The target is an N-acetylmuramoyl-L-alanine amidase domain-containing protein from Phascolarctobacterium, possibly just one domain of it. The site of interest consists almost entirely of loops and includes the N-terminal end of the chain shown.

Target sequence: MQMQISSAPLLTAAKLAELVALGHNRISQIYLHWTAGHYGQLYDDYHFNIDADGSIYQTCTQLTELKSHTWHRNTGAIGIALCCACGALPHNGRDTEFGKFPPTPRQIDAAGKLVAKLAQGLNIPIDRGNVLTHCEAALIDGYGPYSGDAETRWDLWYLRDSPGDGAIKPGGQVIRGKALSYAKSSPLV

The starting design is a helical minibinder of 67 residues: VKLTPNELEDATAFYQKLNKFKAKLGGSLSDDEIVAATKSYFRFHGYPDPDAAYESYLAVKDELAAQ

Predicted structure:
């Protein structure tokens, strides 16, 4: 059973700066998800929901607000979800069927930009230890693909690198790569 | 009662989601049905043992409610 919310405000630059200021020294990690839902469906389990057109909705009051996105990794962590992937099937990873609501290029691009801004503002390194997909966290913890638990914690296992070279790559590699690129071209410091 | 940091995270998450389900479904479902719905929610989100999360919640529910 999923807990949809009917509406949330669009994230603004001013509101993001406020969230970062209040979260300073209290947030150490970012977890990336997809909702496994339809476009336009927002969920309360994340600090941010990114819809199909790349619009970023603020679904938290503070970054320290506990959300239920990643088992035993929620404290001191931000959850970011792409609103997509309803009916997706993981198969063996690279042959993922994304379904009727695939992650869009605008969602992937917006995720990279948001991760870059949060990581720079909160001094979070953009690497596999600190900015992870739900699937990557699950694999570290002994779950996800290849554990017999592939159906419940496999989101963002793979993504099409779009915008980019269009190849299917590990989802964390795609989003961290975009975030690193944006951090280089738009430094806050 | 002493909980580990992970048990306290589970308890706090359970408390929060249980209250949301009570607010939306309390007129339609019994308390036991709302607890069951909350456990099903966490199982869907990859919690390997929602019953343990519920027990952690029970251990500190009065402290959580006093905040």
């Amino acid at each position: 059973m999923q807990m949809q919310i009917s509406s949330a405000p669009l994230l603004t630059a001013a509101k993001l700066a406020e969230l970062v200021a209040l979260g300073h020294n209290r947030i150490s990690q970012i977890y990336l998800h997809w909702t496994a839902g339809h476009y336009g469906q927002l969920y309360d389990d994340y600090h941010f929901n990114i819809d199909a057109d790349g619009s970023i909705y603020q679904t938290c009051t503070q970054l320290t607000e506990l959300k239920s996105h990643t088992w035993h990794r929620n404290t001191g962590a931000i959850g970011i979800a792409l609103c997509c992937a309803c009916g997706a099937l993981p198969h063996n990873g690279r042959d993922t069927e994304f379904g009727k609501f695939p992650p869009t290029p605008r969602q992937i691009d917006a995720a990279g930009k948001l991760v870059a801004k949060l990581a720079q503002g909160l001094n979070i390194p953009i690497d596999r230890g600190n900015v992870l997909t739900h699937c990557e966290a699950a694999l570290i913890d002994g779950y996800g693909p290849y554990s017999g638990d592939a159906e419940t914690r496999w989101d963002l296992w793979y993504l099409r690198d779009s915008p980019g070279d269009g190849a299917i790559k590990p989802g964390g590699q795609v989003i961290r790569g975009k975030a690193l690129s944006y951090a280089k071209s738009s430094p806050l410091v | 009662v002493k909980l580990t940091p992970n048990e306290l995270e589970d308890a706090t998450a359970f408390y929060q989601k249980l209250n949301k389900f009570k607010a939306k479904l309390g007129g339609s479902l019994s308390d036991d049905e709302i607890v069951a719905a909350t456990k099903s929610y966490f199982r869907f989100h990859g919690y390997p043992d929602p019953d343990a999360a519920y027990e952690s919640y029970l251990a500190v529910k009065d402290e959580l409610a006093a905040q």

All structures and outcomes here are computed predictions, and none has been checked by experiment. Each design adds one mutation to the template, meaning the best binder so far, and is compared with it.

## Design 1: Tyr41

Would asparagine in place of Tyr41 strengthen the binder's predicted grip? No, the modelled grip is far weaker. In the starting design, this tyrosine on the second helix lies against the target's Asp45 and hydrogen-bonds to it. With the shorter asparagine, no reliable bound arrangement emerges, which suggests that this template depends on the ring's reach or bulk. The tyrosine stays.

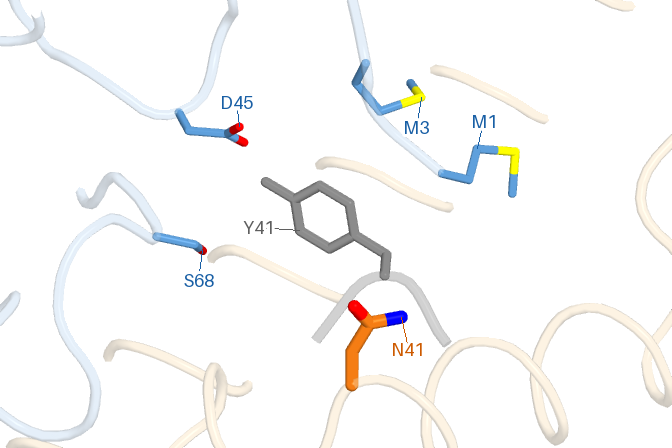
Asparagine in place of Tyr41, overlaid on the earlier pose near the target's Met1, Met3, Asp45 and Ser68, with the old side chain gray, the new one orange and target residues blue. Throughout, dashed lines are the polar contacts of just the one model drawn; the description keeps to bonds found in a majority of the models.

## Design 2: Tyr47

Tell me if glutamate in place of Tyr47 compromises predicted binding. Yes, it is badly compromised in the model. Tyr47 sits in the loop after the binder's second helix and rests on the target's Trp71. The glutamate version has no convincing pose, perhaps because a charged group is costly to bury against an aromatic ring.

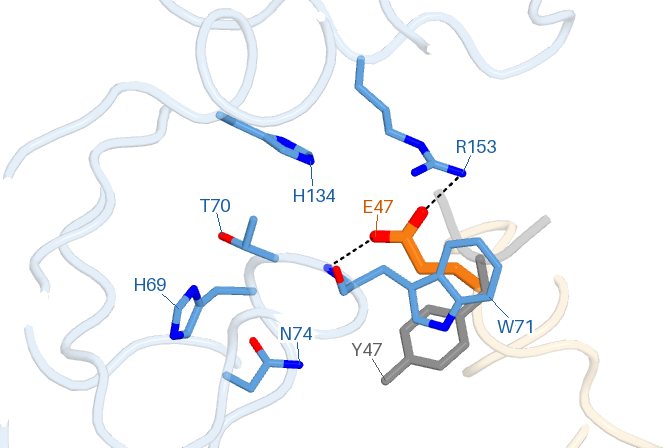
Glutamate in place of Tyr47, with the target's His69, Thr70, Trp71 and Asn74.

## Design 3: Glu9

Would you expect histidine in place of Glu9 to loosen the modelled hold? Yes, it is predicted to loosen greatly. From the first helix, Glu9 hydrogen-bonds to the target's backbone from His72 through Thr75 and to the side chains of Asn74 and Thr75, while touching Leu66. Histidine leaves the binder's placement uncertain. Its ring probably cannot imitate a carboxylate accepting hydrogen bonds from around a loop.

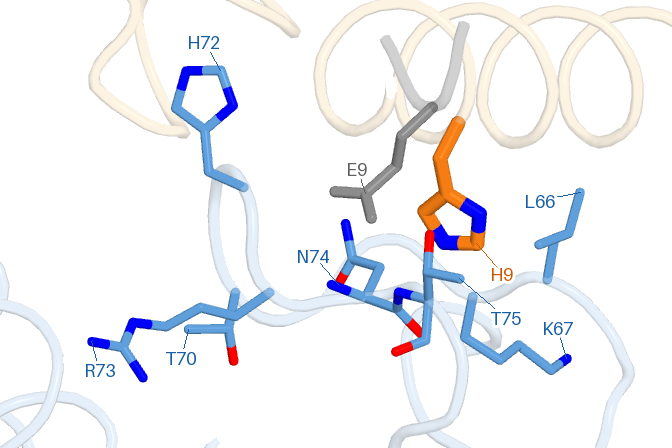
Histidine in place of Glu9, beside the target's Leu66 and His72 through Thr75.

## Design 4: Ala13

True or false: leucine in place of Ala13 strengthens predicted binding. True, computed binding improves. The alanine, on the first helix, only grazes the target's Leu66 and Ser68, whereas leucine settles against both and reaches Asn74, apparently filling spare room.

Elsewhere, the binder's Tyr41 gains a hydrogen bond to the target's Ser68, and its Lys20 meets the target's Met3. Glu9 loses its bond to the Arg73 backbone, and Lys17 its salt bridge to Asp45. This design becomes the template.

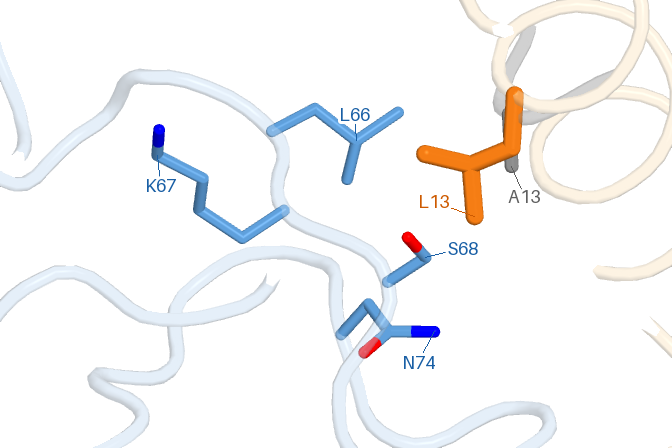
Leucine in place of Ala13, with the target's Leu66, Lys67, Ser68 and Asn74.

## Design 5: Glu9

Does aspartate in place of Glu9 make the binder stickier in the model? No, it is predicted to be far less sticky, with no dependable pose. Aspartate keeps the negative charge but is one carbon shorter. It likely falls short of the target's His72, Asn74 and Thr75, so charge alone seems insufficient here.

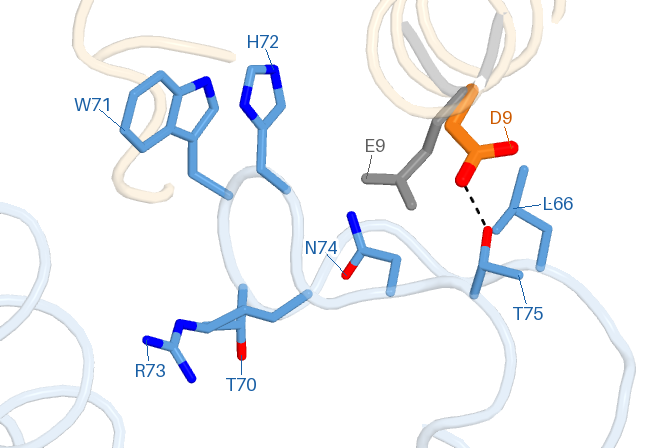
Aspartate in place of Glu9, facing the target's Leu66 and Thr70 through Thr75.

## Design 6: Pro48

Does glycine in place of Pro48 cost us any predicted binding? Yes, some is lost in the model. This proline in the binder's loop lies against the target's Trp71 and Tyr143, while glycine merely brushes Trp71. The binder's Tyr47 picks up contact with the target's Ser68, but Leu13 slips off Asn74. Proline stays, probably valuable for both its nonpolar surface and its stiffness.

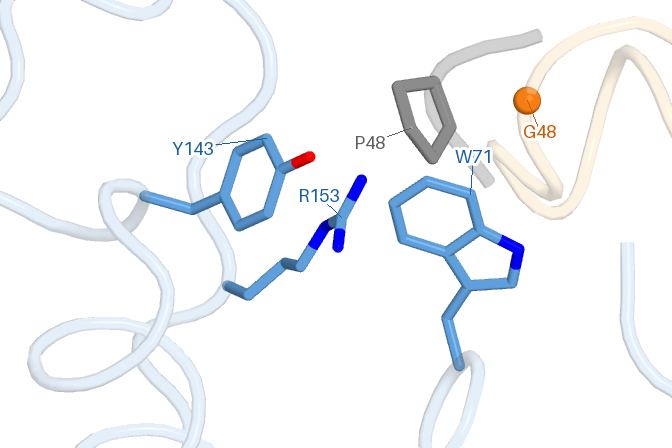
Glycine in place of Pro48, near the target's Trp71, Tyr143 and Arg153.

## Design 7: Leu13

Would methionine in place of Leu13 strengthen the modelled grip? No, the predicted grip weakens. Methionine touches the same target residues, Leu66, Ser68 and Asn74. The binder's Lys17 regains its salt bridge, but Tyr41 loses its hydrogen bond to Ser68 and His45 no longer presses on the target's Asp45. Branched leucine, which is kept, may fit more snugly than this flexible chain.

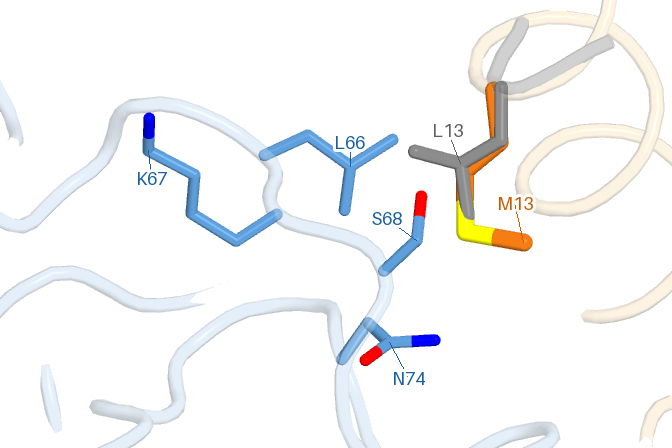
Methionine in place of Leu13, with the target's Leu66, Lys67, Ser68 and Asn74.

## Design 8: Thr12

Tell me if isoleucine in place of Thr12 compromises computed binding. No, predicted binding is intact and about the same. Both side chains lean from the first helix onto the target's Leu66, and the binder's Lys17 recovers its salt bridge to Asp45. The extra hydrophobic surface finds no new partner, and the template keeps threonine.

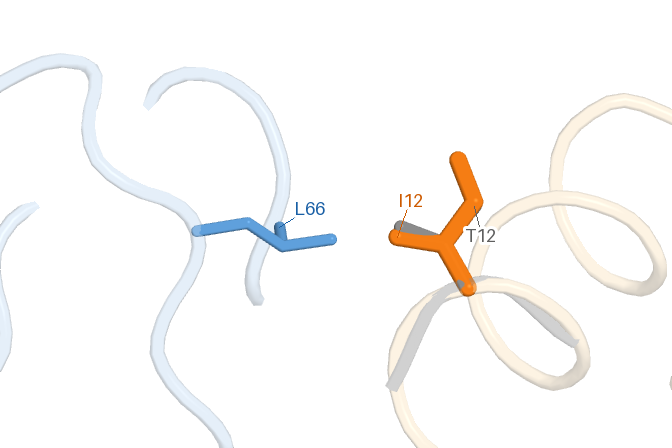
Isoleucine in place of Thr12, next to the target's Leu66.

## Design 9: Glu9

Would you expect isoleucine in place of Glu9 to loosen the predicted hold? Yes, the modelled hold loosens sharply, and the binder finds no clear position. Isoleucine's side chain cannot hydrogen-bond to the target's His72, Asn74 or Thr75. Taken with histidine and aspartate, this suggests that the loop needs both glutamate's carboxylate and its length.

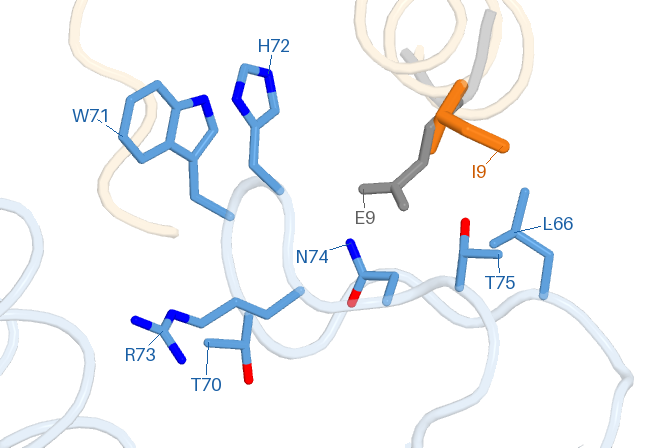
Isoleucine in place of Glu9, facing the target's Leu66 and Thr70 through Thr75.

## Design 10: Asp10

True or false: leucine in place of Asp10 strengthens modelled binding. False; predicted binding gets much weaker. Asp10, on the first helix, hydrogen-bonds to the target's His72. Leucine is similar in shape but nonpolar, and it yields no trustworthy complex. That polar link may help Glu9 secure the same target loop.

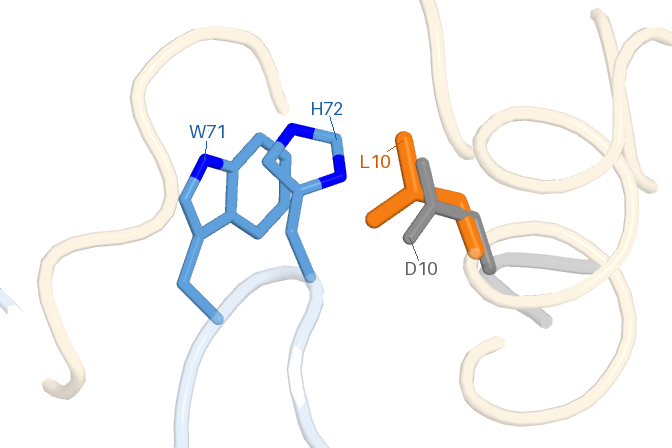
Leucine in place of Asp10, beside the target's Trp71 and His72.

## Design 11: Tyr41

Does asparagine in place of Tyr41 make the present template stickier in the model? Yes, it is predicted to be stickier. Here the tyrosine lies against the target's Gln2, Met3, Asp45 and Ser68, hydrogen-bonding to the last two. Asparagine gives up that packing, keeps the bond to Asp45 and adds one to the Met1 backbone.

The binder's Lys17 pairs with Asp45 again and Lys24 bonds to the target's Gln4 backbone, although Gly46 lets go of Arg153 and Pro48 of Tyr143. The only sequence difference from design 1 is Leu13, whose packing may steady the complex enough to make the ring dispensable. The template now carries Leu13 and Asn41.

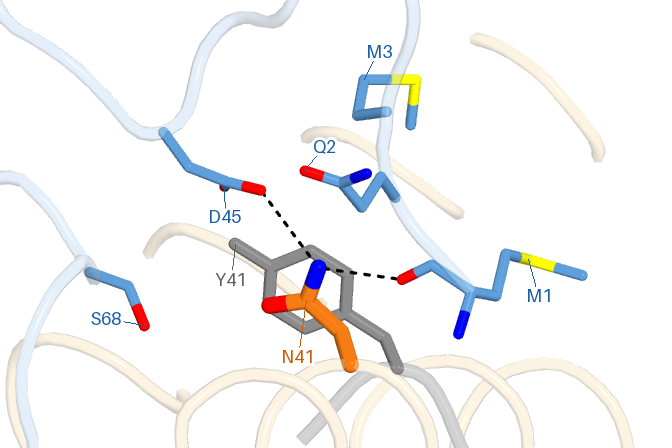
Asparagine in place of Tyr41, with the target's Met1, Gln2, Met3, Asp45 and Ser68.

## Design 12: Ala37

Does leucine in place of Ala37 cost anything in computed binding? Yes, a great deal of predicted binding is lost. This alanine on the second helix nestles against the target's Met1, whereas leucine makes no lasting contact and the binder shifts. Asn41 loses its bonds to Met1 and Asp45, and Leu13 leaves the target's Lys67. There seems to be too little room for leucine, so alanine stays.

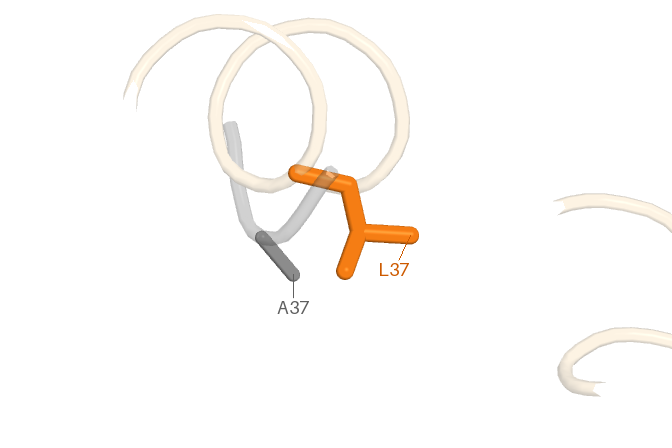
Leucine in place of Ala37, with the old binder overlaid on the new pose and no target residue near enough to draw.

## Design 13: Ser40

Would alanine in place of Ser40 strengthen the predicted grip? No, modelled binding stays roughly where it was. Serine, on the second helix, hydrogen-bonds to the backbone of the target's Met1, while alanine has no consistent partner. The binder's His45 also loses touch with the target's His69. These contacts appear dispensable, but with nothing gained, the template is unchanged.

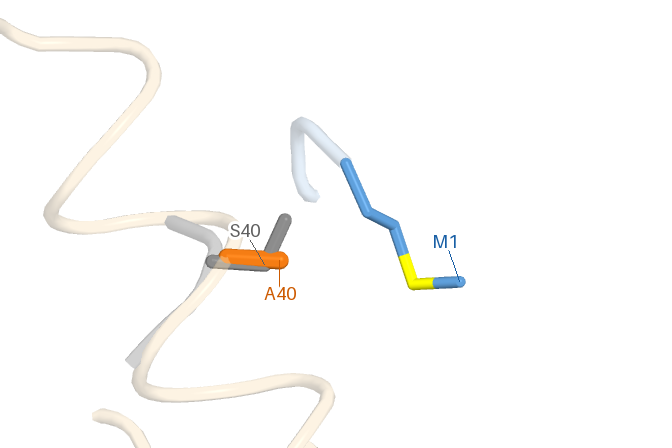
Alanine in place of Ser40, near the target's Met1.

## Design 14: Ala52

Tell me if lysine in place of Ala52 compromises modelled binding. No, predicted binding is much as before. Neither residue at this third-helix position keeps contact with the target, which probably explains why the added charge is tolerated. Elsewhere, the binder's Lys17 comes to rest on the target's Ser68. The mutation is not carried forward.

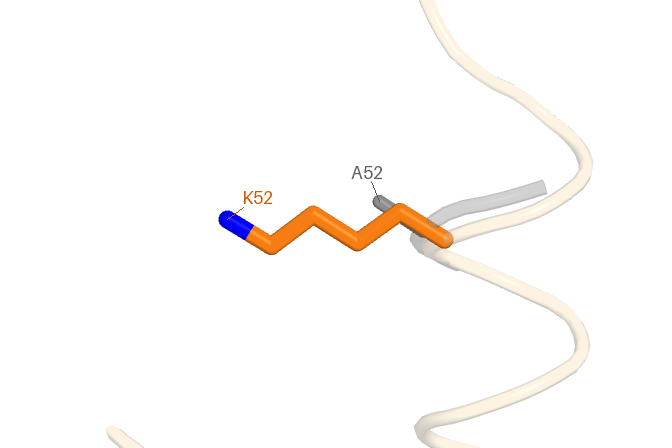
Lysine in place of Ala52, with no target residue close enough to show.

## Design 15: Lys20

Would you expect phenylalanine in place of Lys20 to loosen the computed hold? No, the predicted hold is about the same. From the first helix, lysine forms a salt bridge with the target's Asp44 but also sits near the like-charged Lys67. Phenylalanine trades both for nonpolar contact with the target's Met3 and Ile5. The exchange appears even, and lysine remains.

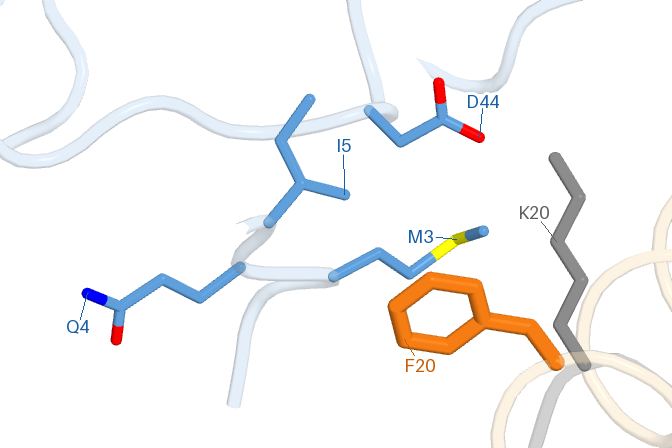
Phenylalanine in place of Lys20, with the target's Met3, Gln4, Ile5 and Asp44.

## Design 16: Asn41

True or false: serine in place of Asn41 strengthens predicted binding. False; computed binding is essentially unchanged. Serine keeps the hydrogen bond to the target's Met1 backbone but drops the one to Asp45. In this template a small polar side chain seems sufficient, even without reaching Asp45. Asparagine is retained.

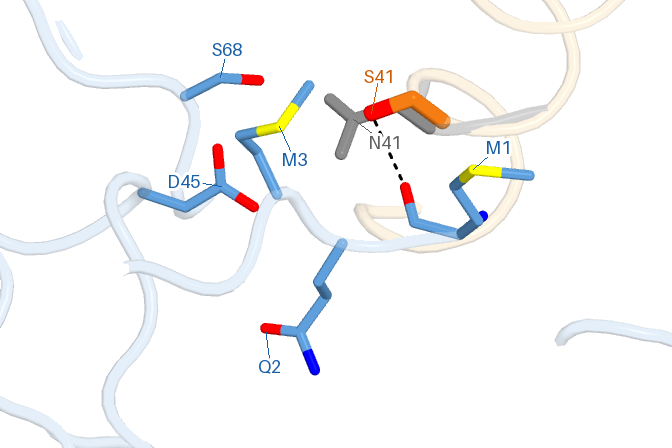
Serine in place of Asn41, with the target's Met1, Gln2, Met3, Asp45 and Ser68.

## Design 17: Tyr47

Does alanine in place of Tyr47 make the binder stickier in the model? Yes, it is predicted to be far stickier. Alanine still rests on the target's Trp71. The binder's Ser40 gains a backbone-to-backbone hydrogen bond with Met1, and Asn41 bonds to Ser68, while Glu9 stops touching Leu66.

These changes do not fully explain so large a gain. A small neutral residue may let the loop seat better, without tyrosine's bulk or the charge of the glutamate tried on the starting design. This design becomes the template.

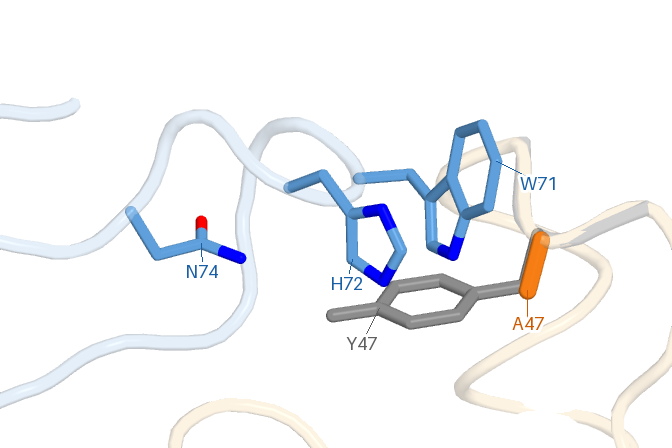
Alanine in place of Tyr47, beside the target's Trp71, His72 and Asn74.

## What the target wants from a binder

The best design overall carries Leu13, Asn41 and Ala47. Its modelled interface is confident, and it is predicted to bind far better than the starting design.

Its sequence is: VKLTPNELEDATLFYQKLNKFKAKLGGSLSDDEIVAATKSNFRFHGAPDPDAAYESYLAVKDELAAQ

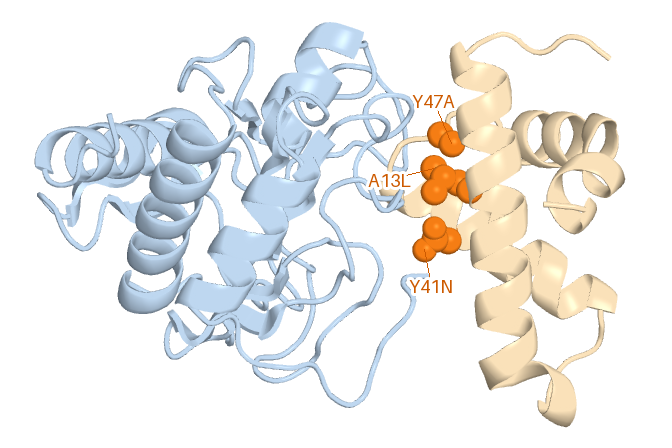
The whole complex, with the target pale blue, the binder pale orange and the side chains that differ from the start as orange spheres.

On the binder's first helix, the predictions favor glutamate at 9 and aspartate at 10, hydrogen-bonding to the target's loop from His72 to Thr75. They favor leucine at 13, against the target's Leu66, Ser68 and Asn74, over alanine or methionine.

On the second helix, they favor alanine at 37 and, with Leu13 present, a small polar residue at 41 facing the target's Met1. The binder's His45 also reaches widely, to the target's Asp45, Ser68, His69 and Trp71 among others, though no design varies it. In the following loop, alanine at 47 and proline at 48 suit the target's Trp71. Positions 12, 20, 40 and 52 tolerate the alternatives tried.

The predictions argue against replacing Glu9, making position 10 nonpolar, adding bulk at 37, putting glutamate at 47 or glycine at 48, and swapping Tyr41 for asparagine before Leu13 is in place.